# Minibinder variants against a Haloferacaceae molybdopterin-dependent oxidoreductase

Target sequence: MTTPVLVRGREKAELDQEEISELPHVTRDVAVTCASGPQHESTWVGVPLESIVEVAGSPSETTHLAVTSADDCHVYVAIGDAMSGLLAVERDGEALENPRLVVPGIGGMRTVKDVVEIEAVSLSPDTDPQQLERHPKIDESKR

Starting binder sequence: KRRIAERLIERRFRQLGTYREYRRFRDIFRRQGVDVDNPPAGAPSAAELERLLDAAMAEVFAN

Structure prediction before any mutation:
Amino acid sequence: MTTPVLVRGREKAELDQEEISELPHVTRDVAVTCASGPQHESTWVGVPLESIVEVAGSPSETTHLAVTSADDCHVYVAIGDAMSGLLAVERDGEALENPRLVVPGIGGMRTVKDVVEIEAVSLSPDTDPQQLERHPKIDESKR
Amino acid sequence: KRRIAERLIERRFRQLGTYREYRRFRDIFRRQGVDVDNPPAGAPSAAELERLLDAAMAEVFAN
């Protein structure tokens, strides 16, 4: 893990490898679908996103987590989806170099690798989060 | 099995729009004695779990 994960809500925290190791960890079997490949189920170990939301001191009105990758991918995960997810540090018994966002039931474009920031945000009900998202101009999972 | 319970819980979580609604659901559901993190031990049938989840959801949005 080469870059700490910045977590923001009412509080700010930088989670380096040691701080992540001190948070609760769960193991979940979650299938991830790459755009170019078949769906593949893996066993993931990591910090529940519920714990991340607590570290951020998230306001009660939080509707989404805004997640940013090292290569400037920027996605939104609805709070209801996020509460079943984790910031993964291990896949199938092997440590990940950098943490990965893993959320059951969301599309593979939102399975964000190399997470560098997670922010608790409140979006208007009239806002389509996909209109705020930033992906590099290419679909990176399709290469 | 525990994965069936996890899917039923995930479906209800997706209906929650804010962190406040999630916390309220979590508190109500846990008072009913079902532990989402250890569901097989003392866990009800899938049908009973759905009934408990739906009752908790109704309470979250009623008051």

All structures and outcomes here are computed rather than measured, with each swap judged by how a predicted interface responds to it.

## The binder's two contact helices

Q: What happens when the starting binder takes E10R and F13H in helix 1 and R24K in helix 2?

A: Computed binding goes down. Binder E10 forms a salt bridge with target R28, whereas R10 brings a like charge to that spot, though it still lies against target S84 and P104. Binder H13 trades packing on target M83 for a hydrogen bond to S84, and position 24 makes no lasting contact. Charge repulsion is a plausible cause, but no swap is isolated.

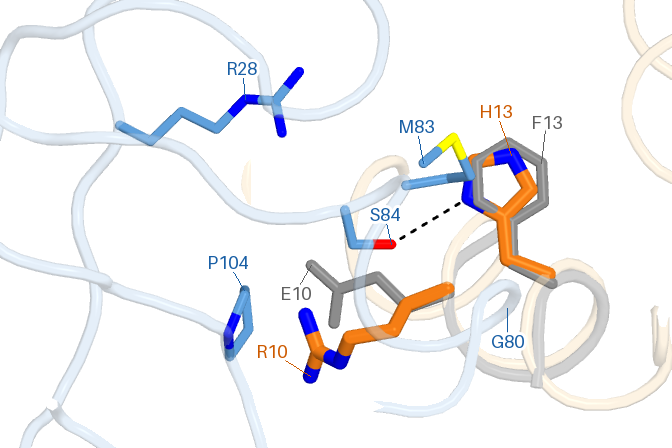
E10R and F13H near target R28, M83 and S84, with old side chains in gray, new ones in orange and target residues in blue. Throughout, dashed lines are the polar contacts of just the one model drawn; some don't hold up in repeat predictions, and the text doesn't count them.

Q: How do E21D in helix 2 and N38Q in a loop affect the design?

A: The prediction is essentially unchanged, and the starting design stays. Neither position holds on to the target before or after, and each swap alters length while preserving chemistry.

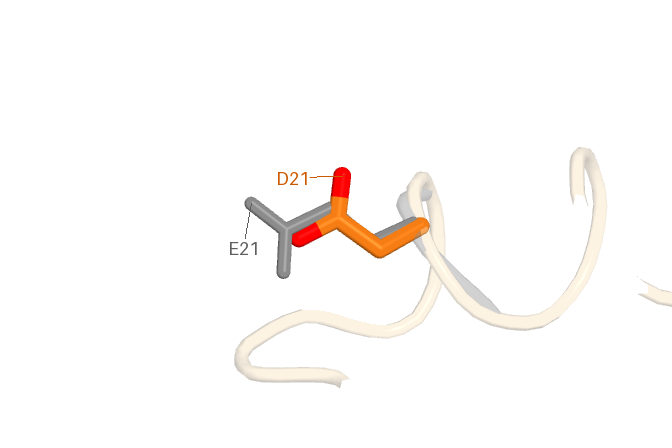
E21D, with no target residue near enough to draw.

Q: What about F13M in helix 1, T18S in the following loop and R23Q in helix 2?

A: The variant comes out level in the prediction and is not kept. Binder M13 covers target M83, as F13 does, and also reaches S84. Binder S18 gives up threonine's packing against target E61, Q23 grazes target S60, and binder L16 gains a backbone hydrogen bond with target G80. Small gains and losses may cancel.

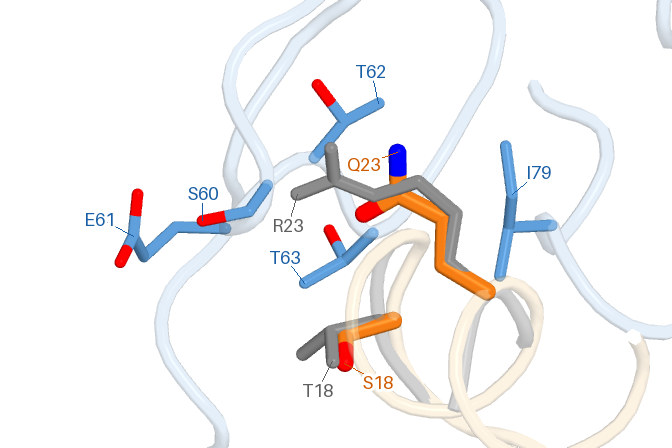
T18S and R23Q beside target S60, E61, T62, T63 and I79.

Q: How does the binder fare with E10K in helix 1 and R26G in helix 2?

A: It is expected to be a weaker binder. Its K10 keeps the packing but loses the salt bridge to target R28, while G26 gives up arginine's salt bridges to target E50 and E54. Glycine also tends to destabilize helices. Either swap could be responsible.

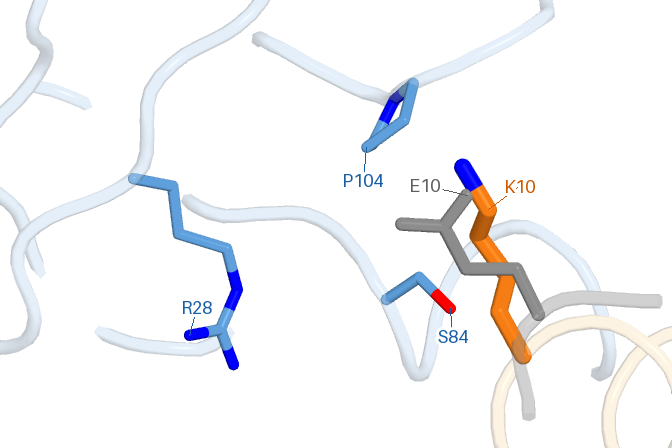
E10K with target R28, S84 and P104.

## The connecting loop and its flanks

Q: What does L16V, in the loop between helices 1 and 2, do alone?

A: Computed binding goes down sharply. Both leucine and valine only brush target I79 and G80, so the contacts do not explain the drop. Valine branches right next to the backbone and may fit the shape of this turn poorly.

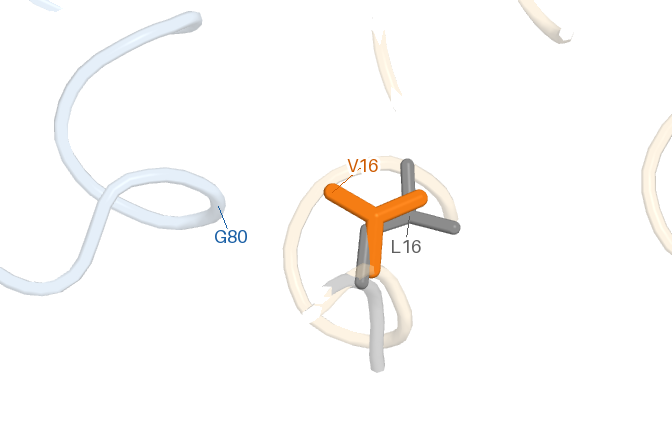
L16V next to target G80.

Q: And L16I, combined with E10L in helix 1?

A: The predicted effect is negative. Binder I16 makes the same faint contact with target I79 and G80, while L10 rests on target S84 and P104 without a salt bridge to R28. Isoleucine branches as valine does, which fits a preference for leucine in the turn, although E10L may contribute.

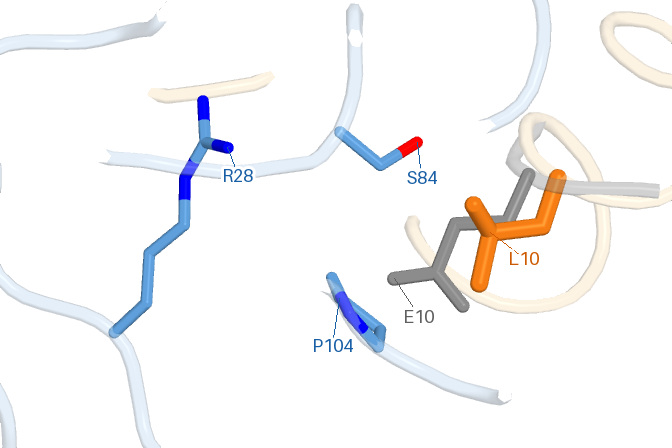
E10L among target R28, S84 and P104.

Q: What follows from R14V in helix 1 together with R26H in helix 2?

A: The variant comes out behind in the prediction. Binder V14 still touches target D81 but loses the salt bridge to it and the hydrogen bond to the backbone of target P104. Binder H26 merely skims target E50, where arginine pairs with E50 and E54. These acidic patches probably favor long, positive side chains, though the swaps cannot be weighed separately.

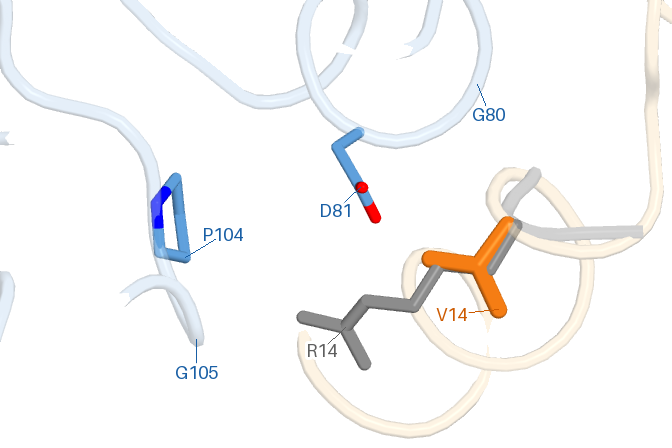
R14V with target G80, D81, P104 and G105.

Q: What is the effect of E10S by itself in helix 1?

A: Computed binding holds about steady, and the swap is not kept. Binder S10 hydrogen-bonds to target S84 in place of glutamate's packing and its salt bridge to target R28. That bridge therefore seems replaceable, and its loss alone is unlikely to explain the earlier setbacks.

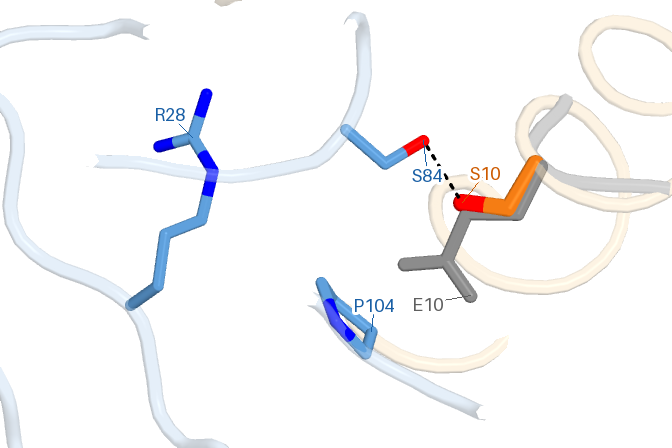
E10S beside target R28, S84 and P104.

Q: How does the loop respond to T18I?

A: The predicted effect is strongly negative. Binder T18 lies against target E61, but the variant cannot be placed reliably, so its contacts are unknown. Since serine is tolerated here in an earlier variant, a small side chain with a hydroxyl may be what counts, perhaps to cap the start of helix 2.

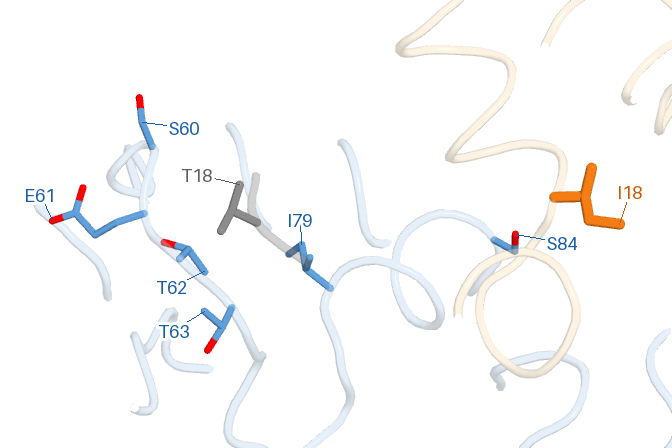
T18I, with the variant laid onto the earlier design's pose, near target S60, E61, T62 and I79.

## Around target V53, S60 and M83

Q: What happens with F13H in helix 1 and Y19F in helix 2?

A: Computed binding goes up, making this the best design so far. Binder H13 keeps the packing on target M83 and adds a hydrogen bond to S84. Binder F19 retains the backbone hydrogen bonds with target S60 and T62, and its ring meets target E54 and M83 in place of S60, alongside V53 and S58. Either swap could supply the gain. F13H also appears in the first variant, which casts more suspicion on E10R there.

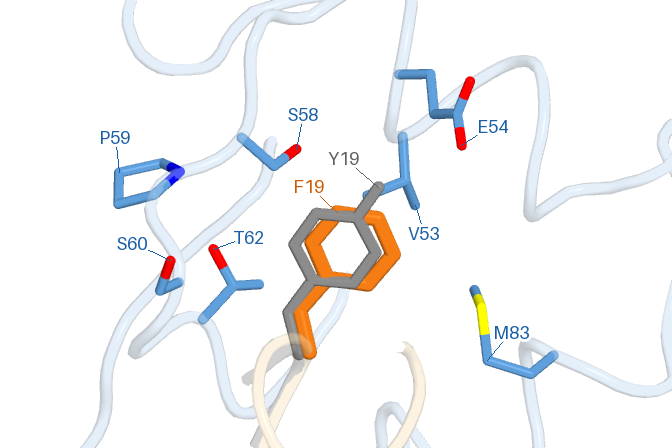
Y19F among target V53, E54, S58, S60, T62 and M83.

Q: On this new base, what do E6K in helix 1 and F19W and Y22E in helix 2 do?

A: The variant falls far behind in the prediction and has no dependable placement. Beforehand, binder E6 pairs with target R28, F19 sits against target V53, and Y22 hydrogen-bonds to target E50 while covering M83. Lysine near target R28 and glutamate near target E50 would both face like charges, and tryptophan may be too bulky. Any of these could be responsible.

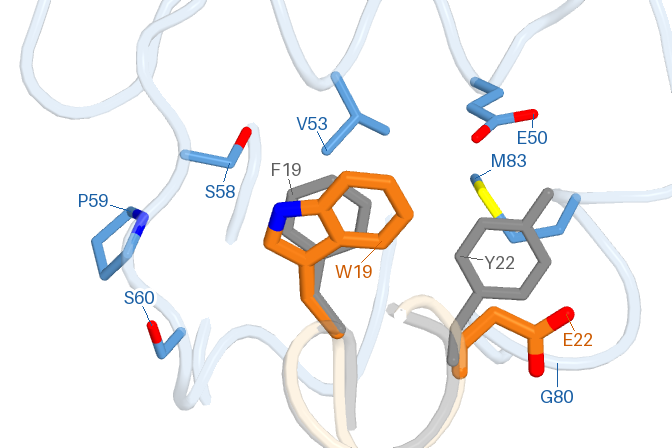
F19W and Y22E with target E50, V53, S60 and M83.

Q: What about L16F in the loop, with R20K and R23P in helix 2?

A: This is expected to be a much weaker binder, and its position on the target is uncertain. In the best design so far, binder R20 makes a backbone hydrogen bond with target S60 and a salt bridge with E61, while binder R23 also hydrogen-bonds to target S60. Proline probably distorts the helix, and replacing binder L16 may again upset the turn, but neither is tested alone.

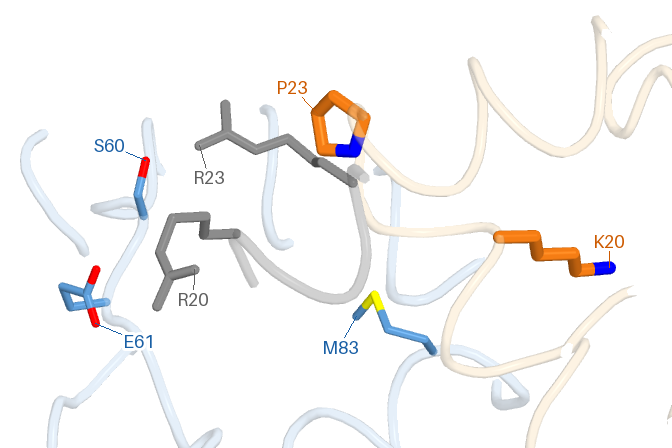
R20K and R23P, with the variant laid onto the earlier design's pose, near target S60, E61 and M83.

## The loop beyond helix 2

Q: What does the single loop swap D37V do?

A: The predicted effect is positive, and this becomes the best design so far. Binder D37 has no stable contact, whereas V37 nestles against target P48 and E50 and makes a backbone hydrogen bond to R28. Binder N38 now reaches target V26 too. Other contacts shift, with binder R14 losing its bond to target P104 and binder T18 leaving target E61. Replacing a negative charge near target E50 with a nonpolar group plausibly lets the loop settle onto the surface.

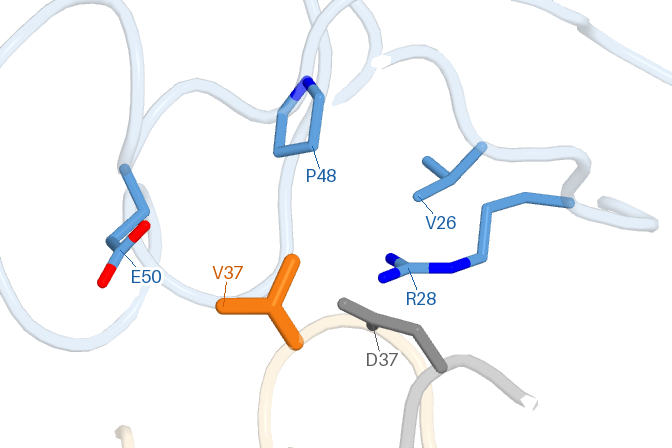
D37V, with the old binder laid onto the new pose, beside target V26, R28, P48 and E50.

## The helical face and the N-terminal end

Q: With binder V37 in place, how do E10R in helix 1 and F19Y in helix 2 fare?

A: Computed binding drops. Binder Y19 keeps its backbone bonds but loses phenylalanine's contact with target E54 and I79. Binder position 10 touches target S84 and P104 either way, with no salt bridge to lose this time, and binder R3 gains one with target D29. A positive charge near target R28 may again be the trouble, though F19Y could share the blame.

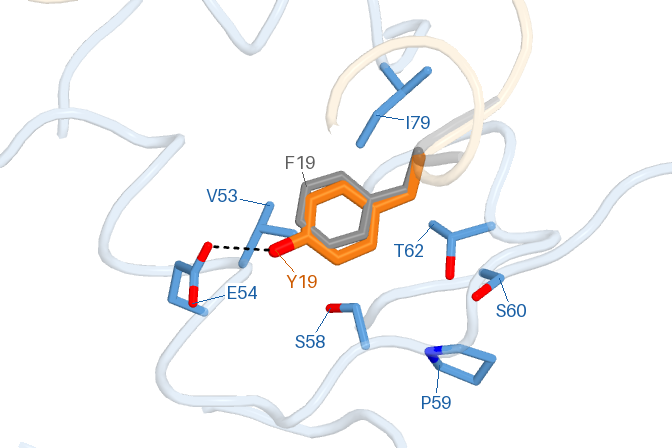
F19Y among target V53, E54, S58, S60 and I79.

Q: What results from H13L in helix 1 and Y22L in helix 2?

A: The predicted effect is large and negative. Binder L13 loses the hydrogen bond to target S84 and hardly reaches M83. Binder L22 settles on target I79, G80 and M83 but cannot make tyrosine's hydrogen bond to E50. The binder's loop also loses its hold on target R28 and V26. Rings with polar groups seem to suit one or both sites better than a plain hydrocarbon does.

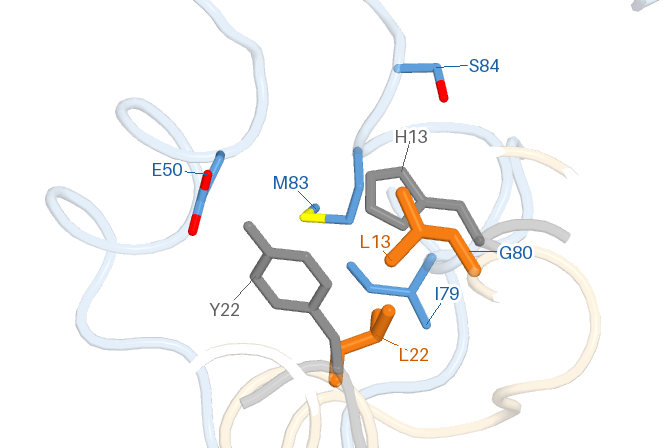
Y22L and H13L with target E50, I79, G80, M83 and S84.

Q: What happens with K1S at the N-terminus and F19Y and F29M in helix 2?

A: The variant comes out ahead in the prediction, and all three swaps carry forward. Binder Y19 again gives up target E54 and I79, while positions 1 and 29 make no lasting contact. Binder E10 regains its salt bridge with target R28, but R20 loses its own with target E61, and V37 loses its backbone bond to target R28. These contacts do not clearly explain the gain. F19Y occurs in both a losing and a winning variant, so its companions may matter more, perhaps through the binder's own fold.

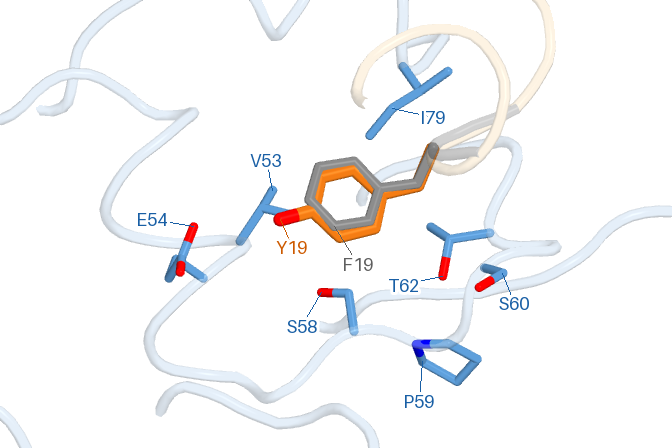
F19Y beside target V53, E54, S58, S60, T62 and I79.

Q: How do R3K in helix 1 and R20K in helix 2 compare with the best design so far?

A: The predicted effect is neutral, and the arginines stay. Binder K3 preserves the salt bridges with target D29 and E41, and K20 keeps the packing and backbone bond with target S60. Positive charge appears sufficient at position 3, and the hydrogen bond at position 20 does not use the side chain.

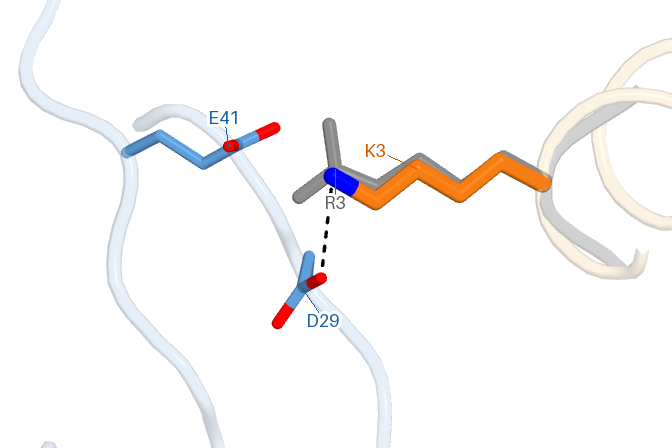
R3K with target D29 and E41.

## The whole interface

The best design overall carries K1S, F13H, F29M and D37V, with position 19 back at tyrosine, and is expected to be a much stronger binder than the start.

Final sequence: SRRIAERLIERRHRQLGTYREYRRFRDIMRRQGVDVVNPPAGAPSAAELERLLDAAMAEVFAN

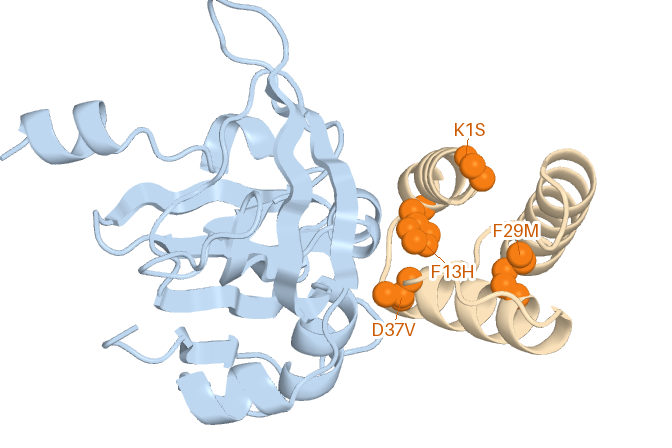
The final complex, with the target in pale blue, the binder in pale orange and side chains that differ from the start as orange spheres.

The predictions favor a center built on binder Y19 or F19 against target V53 and S58, with the backbone of binder positions 19 and 20 bonded to the target loop at S60 and T62. Beside it, they favor rings that both pack and hydrogen-bond: binder H13 at target M83 and S84, and binder Y22 at target E50 and M83. A small nonpolar side chain, binder V37, extends the interface to target P48 and E50.

Around this center, they favor complementary charges, although the evidence comes mostly from combined swaps. Positive binder residues at 3, 14 and 26 face target D29 and E41, D81, and E50 and E54, respectively. Binder E6 and E10 face target R28, with serine also tolerated at 10. In the binder's connecting loop, they favor leucine at 16 and threonine or serine at 18.

The clearest swaps to avoid are L16V and T18I, each very costly alone in the prediction. Combined swaps also argue against positive charge at binder positions 6 and 10, tryptophan at 19, glutamate at 22, proline at 23, and leucine at both 13 and 22.